Mutating a minibinder against a YhcH/YjgK/YiaL family protein

A histidine on an exposed strand marked the binding site on the target, a YhcH/YjgK/YiaL family protein from the Rhizobium/Agrobacterium group. Beside it lay a nonpolar patch formed by a helix and a loop. The binder was a 75-residue miniprotein. All structures and binding outcomes described here came from computational prediction, and none was measured.

Target sequence: MITGSLHHWQFYRATLPACIISAIEAVTALDLPNLPTGRHEIDGEDIFLLIQELSTKPANQLRPEAHRRYIDIQILLEGREAYGVAFPDPHLVPIDDRLETQDIAFYPARPSEYSVELSADDFIVFFPGEFHRPCCEIGAPLAIRKAVIKIDARLLASH

Starting binder sequence: SLVEAFAAEGMTEEELDAAVAESKEKYEAFFIKHPEDDNTRVYYVAAKEDGEKKKYTLKFKKNEEGKYNLIEVKQ

Computed backbone of the complex, before any changes:
């Protein structure tokens, strides 16, 4: 998991994987407020962008999730959003496993879960297997707009 | 200009994809393809032209021969 801000990430940009740098730069070069919601193709199925407009919910109405194939770059554009996060646990059994068909599995709540709150232009990178509960409210339901960049994790394999 | 690379009438899909690839390098451009219907392709573009950042929406319509024509440019 990498946390950052679009206003500040230039300090450590060079330490990030090249595919993550390139994806953030490609997306931020565009007019994000005016992109329609839905899926946008950046590089076939290897890199794509989801523009989402959602309402935040109480954390207990949301399920923690993780992915296998894609890295998630979650960039908040408008509003406020909290993420429930915890360290990966390869022994944890999912309560709903859709990894083969949808690249997602859902997990039970964990006592070690902690909250990360995002403001506009903050971002979180979740690597495959990293536990996250997105779309959590901060005190009350709120409309949010966010960009989710999906990067095929095999692009990290250029060692 | 970047738009001139797409102004030709009756571009094949291969010609259109090649023009996108060439523009990415020539203008340091980023292209995002929006989900198209059967006959429409839309690109959201950020580019550098003569040291200036430019943003475009390029809309193409595919004809009955499977060729693309640029029908709208928004800046």
């Amino acid at each position: 998991m990498i946390t950052g801000s679009l206003h500040h990430w230039q300090f450590y940009r060079a330490t990030l994987p090249a595919c993550i740098i390139s994806a953030i730069e490609a997306v931020t070069a565009l007019d994000l407020p005016n992109l329609p919601t839905g899926r946008h193709e950046i590089d076939g199925e290897d890199i794509f962008l989801l523009i989402q407009e959602l309402s935040t919910k109480p954390a207990n109405q949301l399920r923690p999730e993780a992915h296998r194939r894609y890295i998630d770059i979650q960039i908040l554009l408008e509003g406020r959003e909290a993420y429930g996060v915890a360290f990966p646990d390869p022994h944890l059994v999912p309560i709903d496993d859709r990894l083969e068909t949808q690249d997602i599995a859902f997990y039970p709540a964990r006592p070690s879960e902690y909250s990360v709150e995002l403001s506009a232009d903050d971002f979180i990178v979740f690597f495959p297997g990293e536990f996250h509960r997105p779309c959590c409210e901060i005190g009350a339901p709120l409309a949010i707009r966010k960009a989710v960049i999906k990067i095929d994790a095999r692009l990290l394999a250029s060692h | 200009s970047l738009v001139e690379a797409f102004a030709a009438e009756g571009m094949t899909e291969e010609e259109l994809d090649a023009a996108v690839a060439e523009s990415k390098e020539k203008y340091e451009a980023f292209f995002i393809k929006h989900p198209e219907d059967d006959n429409t392709r839309v690109y959201y573009v950020a580019a550098k032209e003569d040291g200036e950042k430019k943003k475009y929406t390029l809309k193409f319509k595919k004809n009955e021969e499977g060729k693309y024509n640029l029908i709208e440019v928004k800046q």

At the start, the binder's first strand paired with the target backbone at Glu41, while binder Ile32 and His34 met target His40. Each round mutated the best design so far, called the reference.

Round 1. Pro35Gln made predicted binding much stronger. The proline, on the binder's first strand, had rested against target Arg39. The glutamine found no lasting partner, but binder Tyr44 gained contact with target His40. Replacing proline restores a backbone NH and may have let the strand settle better. This variant became the reference.

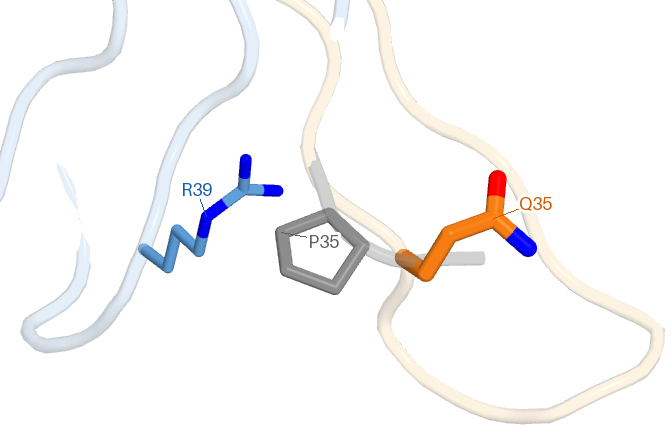
Pro35Gln near target Arg39, with the old side chain in gray, the new one in orange and target residues in blue. In every panel, a dashed line is a polar contact in that particular model; some don't hold up in repeat predictions, and the text doesn't count them.

Round 2. His34Glu was predicted to be strongly deleterious and was dropped. The first-strand histidine had touched target Pro36 and His40 and hydrogen-bonded to the Arg39 backbone. With glutamate, the binder could not be placed reliably, perhaps because a carboxylate replaces neither the ring nor its hydrogen-bond donor.

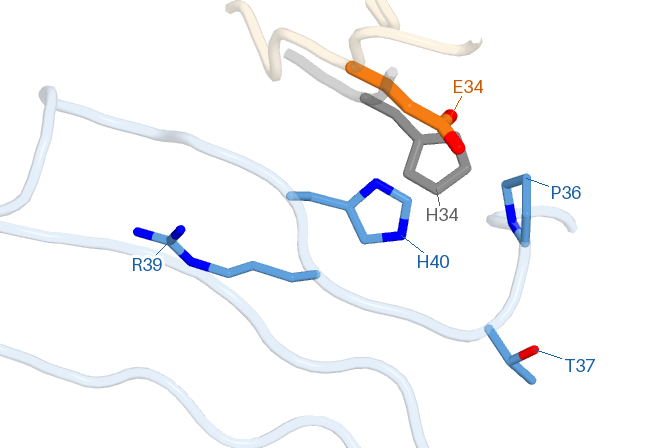
His34Glu with target Pro36, Thr37, Arg39 and His40.

Round 3. Phe30Tyr left predicted affinity about level, and the reference stood. This first-strand ring kept target Ala26 but exchanged Val27, Leu30 and Ile42 for Ala29. Either placement on the nonpolar patch seemed acceptable.

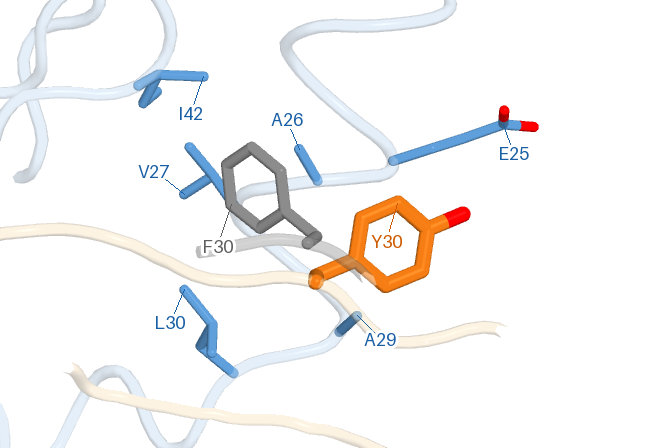
Phe30Tyr with target Ala26, Val27, Ala29, Leu30 and Ile42.

Round 4. With Val45Thr, predicted affinity fell, so valine stayed. Both side chains, on the second strand, only grazed target Leu30, and the contacts did not explain the loss.

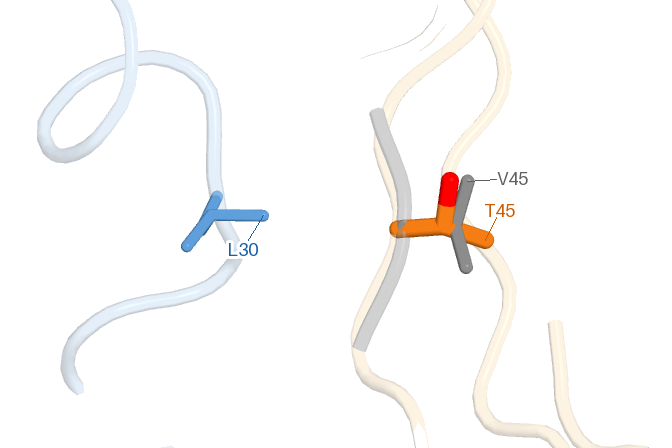
Val45Thr beside target Leu30.

Round 5. Tyr44Val and Lys55Val together made predicted binding much weaker, and neither was kept. Binder Tyr44, on the second strand, had covered target Leu35, Pro36 and His40, while binder Lys55, on the third, had met target Asp31. No dependable complex emerged. Valines may have been too short to reach, though the two effects could not be separated.

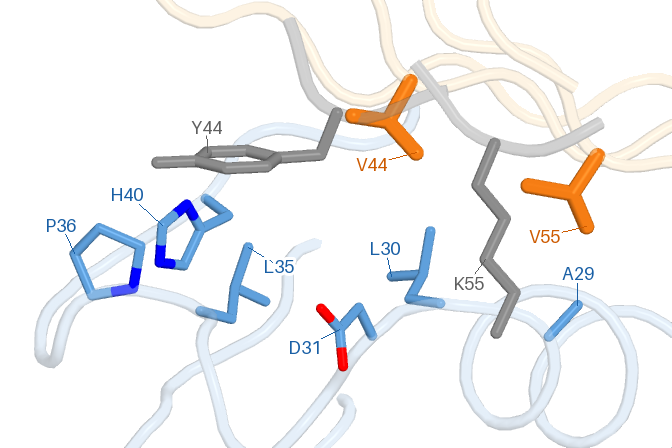
Tyr44Val and Lys55Val with target Asp31, Leu35, Pro36 and His40.

Round 6. Phe30Tyr with Lys55Phe raised predicted affinity sharply, and both entered the reference. Tyr30 again lay on target Ala26 and Ala29, and Phe55 reached target Leu30 as well as Asp31. Binder Ala46 shifted from target Ala29 to Leu30, binder Lys53 gained a hydrogen bond to the target's Ala29 backbone, and binder Ile32 lost target Ile42. Since Phe30Tyr alone had been neutral, the gain probably arose from the new ring against leucine, by itself or in concert with the tyrosine.

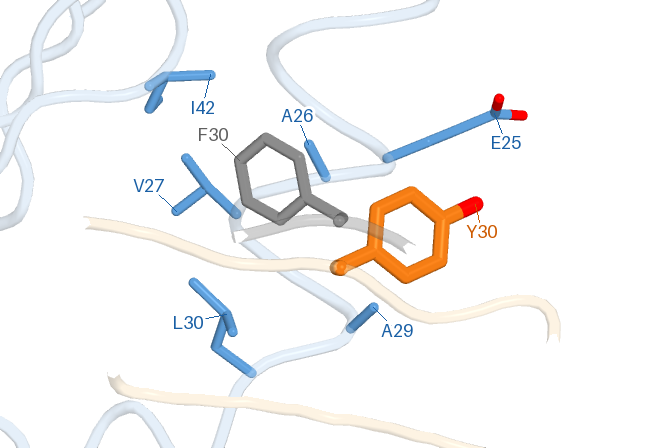
Phe30Tyr, one of the paired mutations, with target Ala26, Ala29 and Leu30.

Round 7. The variant carrying His34Tyr and Ala46Phe was predicted to bind far worse and was discarded. His34 had bonded to the target's Arg39 backbone, and Ala46, on the second strand, had sat against target Leu30. The binder's placement became uncertain. Either a lost hydrogen bond or crowding by the larger rings could have been responsible.

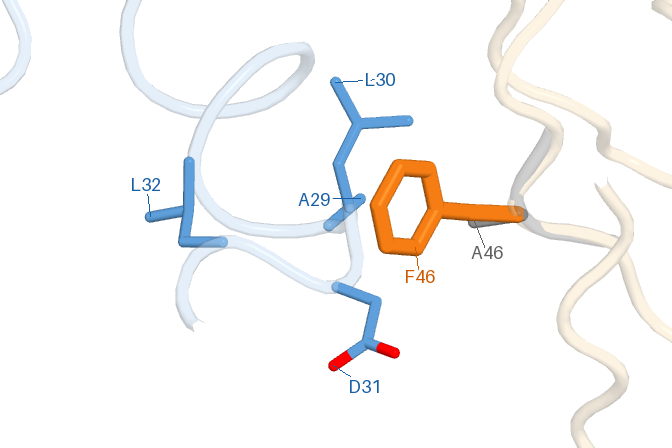
Ala46Phe overlaid on the earlier design's pose, with target Ala29, Leu30, Asp31 and Leu32.

Round 8. Ile32Lys lowered predicted affinity steeply and was not kept. The first-strand isoleucine had nestled among target Leu30, Leu35 and His40, whereas lysine gave no credible binding arrangement. A long, charged side chain probably fitted poorly in this largely nonpolar space.

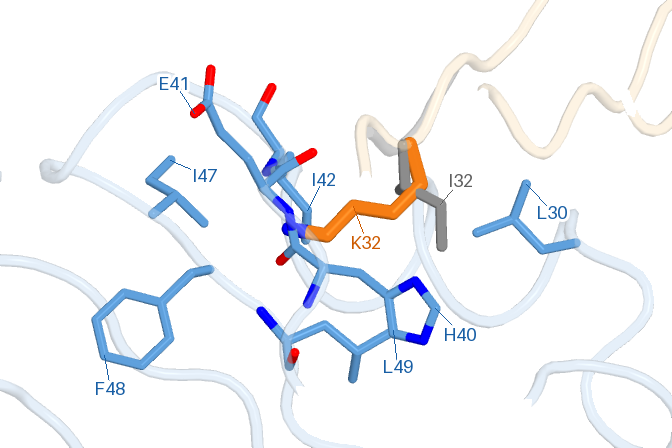
Ile32Lys overlaid on the earlier design's pose, with target Leu30, His40, Ile42 and Leu49.

Round 9. Tyr44Glu was predicted to be neutral, so tyrosine remained. Glutamate held on to target Leu35 and Pro36 but not His40. Binder His34 moved its hydrogen bond from the target's Arg39 backbone to His40, and binder Ile32 regained target Ile42. These adjustments may have offset the missing ring.

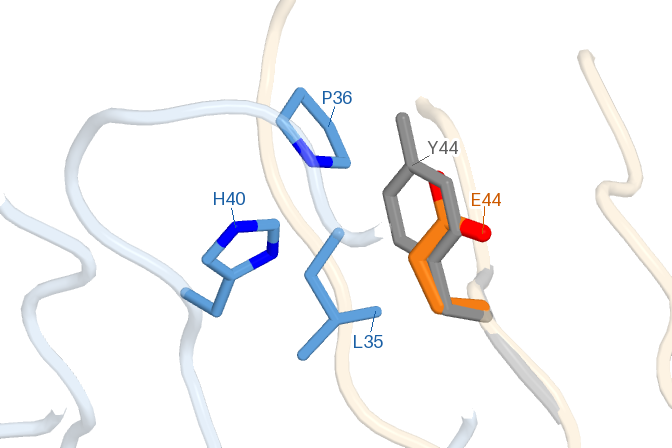
Tyr44Glu with target Leu35, Pro36 and His40.

Round 10. After Tyr30Glu, predicted binding was weaker, and the reference was unchanged. Glutamate retained target Ala26 but lost Ala29. An aromatic ring, whether phenylalanine or tyrosine, likely covered this nonpolar helix face better than a charged group.

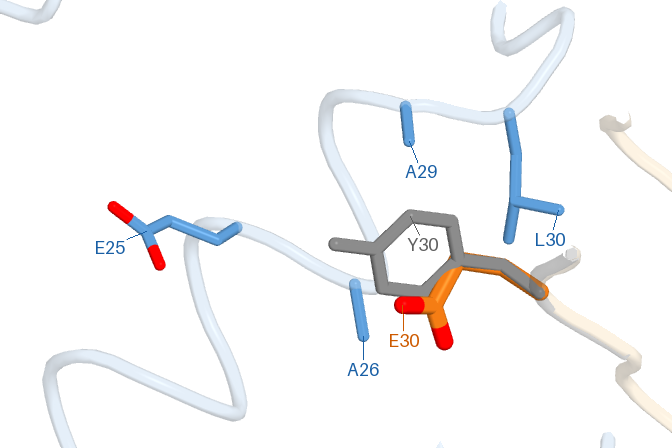
Tyr30Glu with target Glu25, Ala26, Ala29 and Leu30.

Round 11. Lys33His plus Tyr44Trp was predicted to be deleterious and was set aside. On the first strand, His33 preserved the backbone hydrogen bond to target Glu41 but lost lysine's salt bridge. Trp44 kept the tyrosine's partners, while binder His34 lost target His40 and binder Ile32 gained target Ile42. The missing charge pair was a plausible cause, but neither mutation was tested alone.

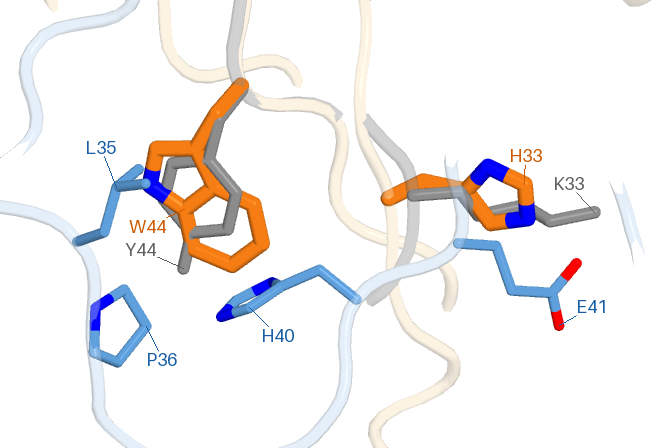
Lys33His and Tyr44Trp with target Leu35, Pro36, His40 and Glu41.

Round 12. With Ile32Ala, predicted affinity rose greatly, and the variant became the reference. Alanine touched only target His40, giving up Leu30 and Leu35. No new contact accounted for the gain, though a smaller side chain may have let the strand lie against the target with less strain.

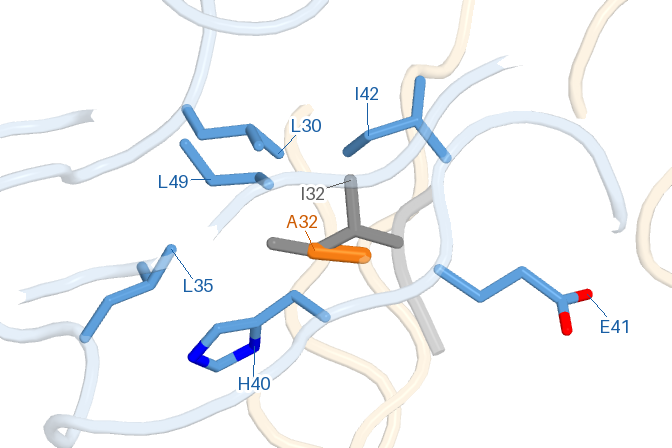
Ile32Ala with target Leu30, Leu35, His40 and Ile42.

Round 13. Ala32Tyr made predicted binding far weaker, so alanine stayed. The methyl group had fitted against target His40, but the tyrosine variant had no well-defined position on the target. This was consistent with limited room.

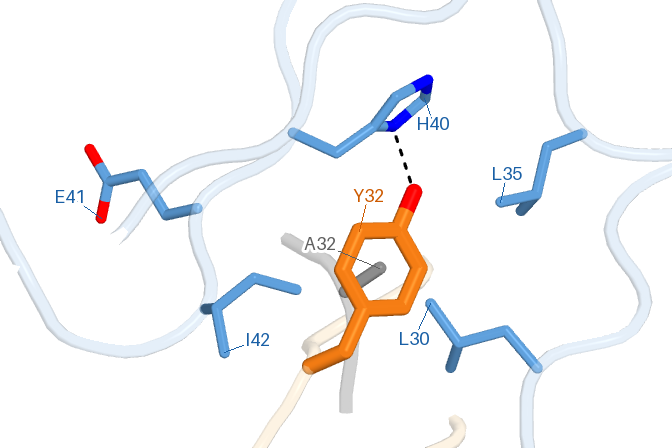
Ala32Tyr with target Leu30, Leu35, His40 and Ile42.

Round 14. Phe55Tyr made little difference to predicted affinity and was not adopted. Both rings lay against target Leu30 and Asp31, and the hydroxyl appeared to add nothing.

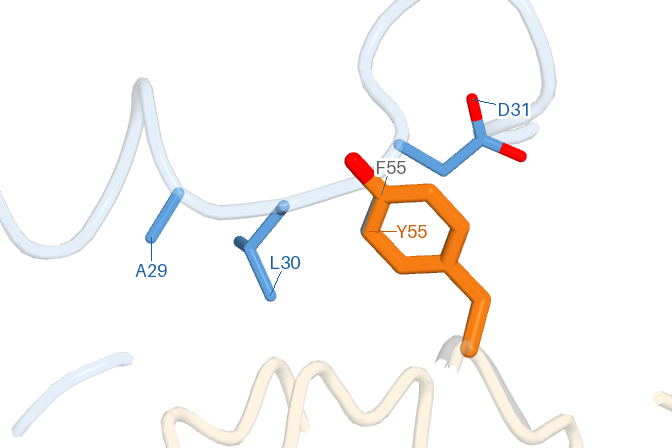
Phe55Tyr with target Ala29, Leu30 and Asp31.

Round 15. Combining Ala32Phe and Phe55Leu was predicted to be highly deleterious, and the reference held. Phe32 reached target Ala26, Val27, Leu30, Ile42 and Leu49 in addition to His40. Leu55, however, lost target Leu30 and only brushed Ala29 and Asp31, and binder Ala46 slid from target Leu30 to Ala29. Bulk at position 32, loss of the ring at 55, or both may have outweighed the added contacts.

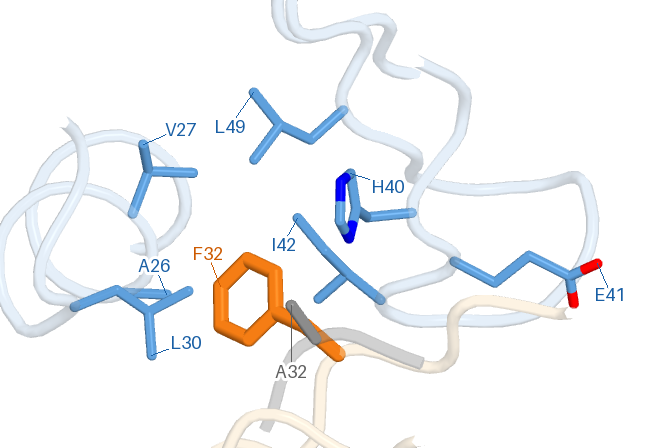
Ala32Phe with target Ala26, Val27, Leu30, His40, Ile42 and Leu49.

Round 16. The Lys24Tyr variant was predicted to bind worse and was dropped. The lysine, on the binder's second helix, had skimmed target Ile42, and tyrosine made no persistent contact. Binder His34 also lost its packing against target His40, suggesting an indirect effect.

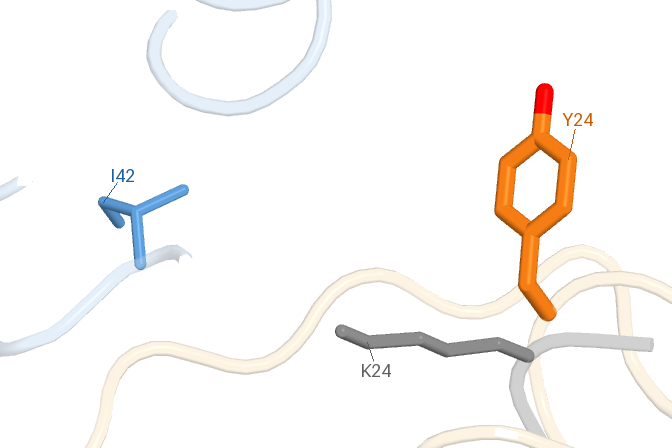
Lys24Tyr near target Ile42.

Round 17. Phe31Leu caused a large fall in predicted affinity, so phenylalanine remained. This first-strand residue had made only glancing contact with target Leu30, Glu41 and Ile42, yet leucine left the complex unresolved. Such light contacts did not explain the result, and the ring may instead have supported the binder's own fold.

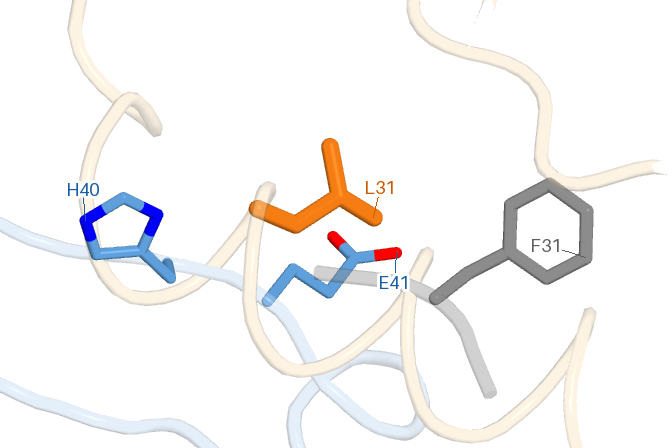
Phe31Leu overlaid on the earlier design's pose, with target His40 and Glu41.

Round 18. Lys33Arg left predicted binding essentially unchanged, and lysine was retained. Arginine reproduced the backbone hydrogen bond, packing and salt bridge with target Glu41, so either positive side chain seemed to serve.

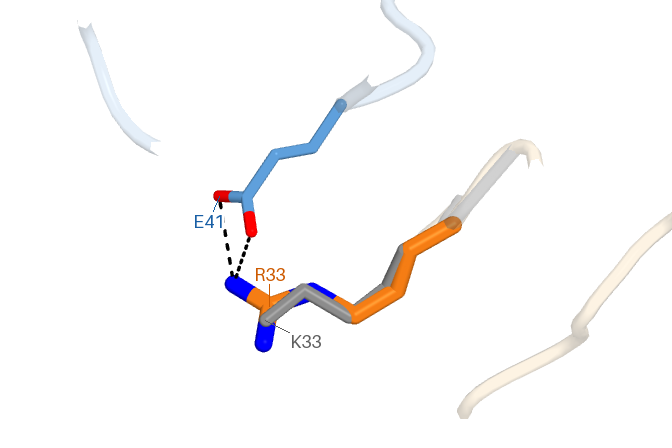
Lys33Arg with target Glu41.

The best design was the reference from round 12, carrying Phe30Tyr, Ile32Ala, Pro35Gln and Lys55Phe. It was predicted to bind far better than the starting design, with a confidently modelled interface.

Final binder sequence: SLVEAFAAEGMTEEELDAAVAESKEKYEAYFAKHQEDDNTRVYYVAAKEDGEKKFYTLKFKKNEEGKYNLIEVKQ

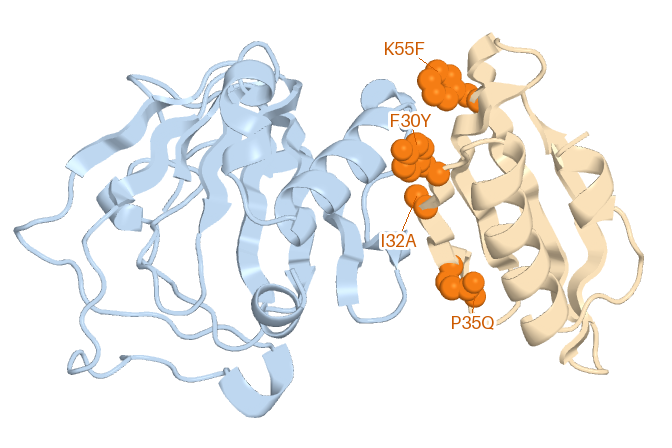
The final complex, with the target in pale blue, the binder in pale orange and side chains that differ from the start as orange spheres.

Against this target, the predictions favored a binder strand paired with the backbone at target Glu41. Along that strand, they preferred a small alanine at position 32 against target His40, lysine or arginine at 33 for the salt bridge, and histidine at 34 to bond with the target's Arg39 backbone. Glutamine was preferred to proline at 35.

On the nonpolar patch, the predictions favored phenylalanine or tyrosine both at binder position 30, over target Ala26, and at 55, over target Leu30 and Asp31. Binder position 44 accepted tyrosine or glutamate against target Leu35 and Pro36, while binder Ala46 and Lys53 completed the modelled interface. The predictions argued against large or charged side chains at binder position 32 and against glutamate at 30 or 34. They also advised caution with binder Lys24, Phe31 and Val45, where the substitutions tried weakened predicted binding although those residues scarcely met the target.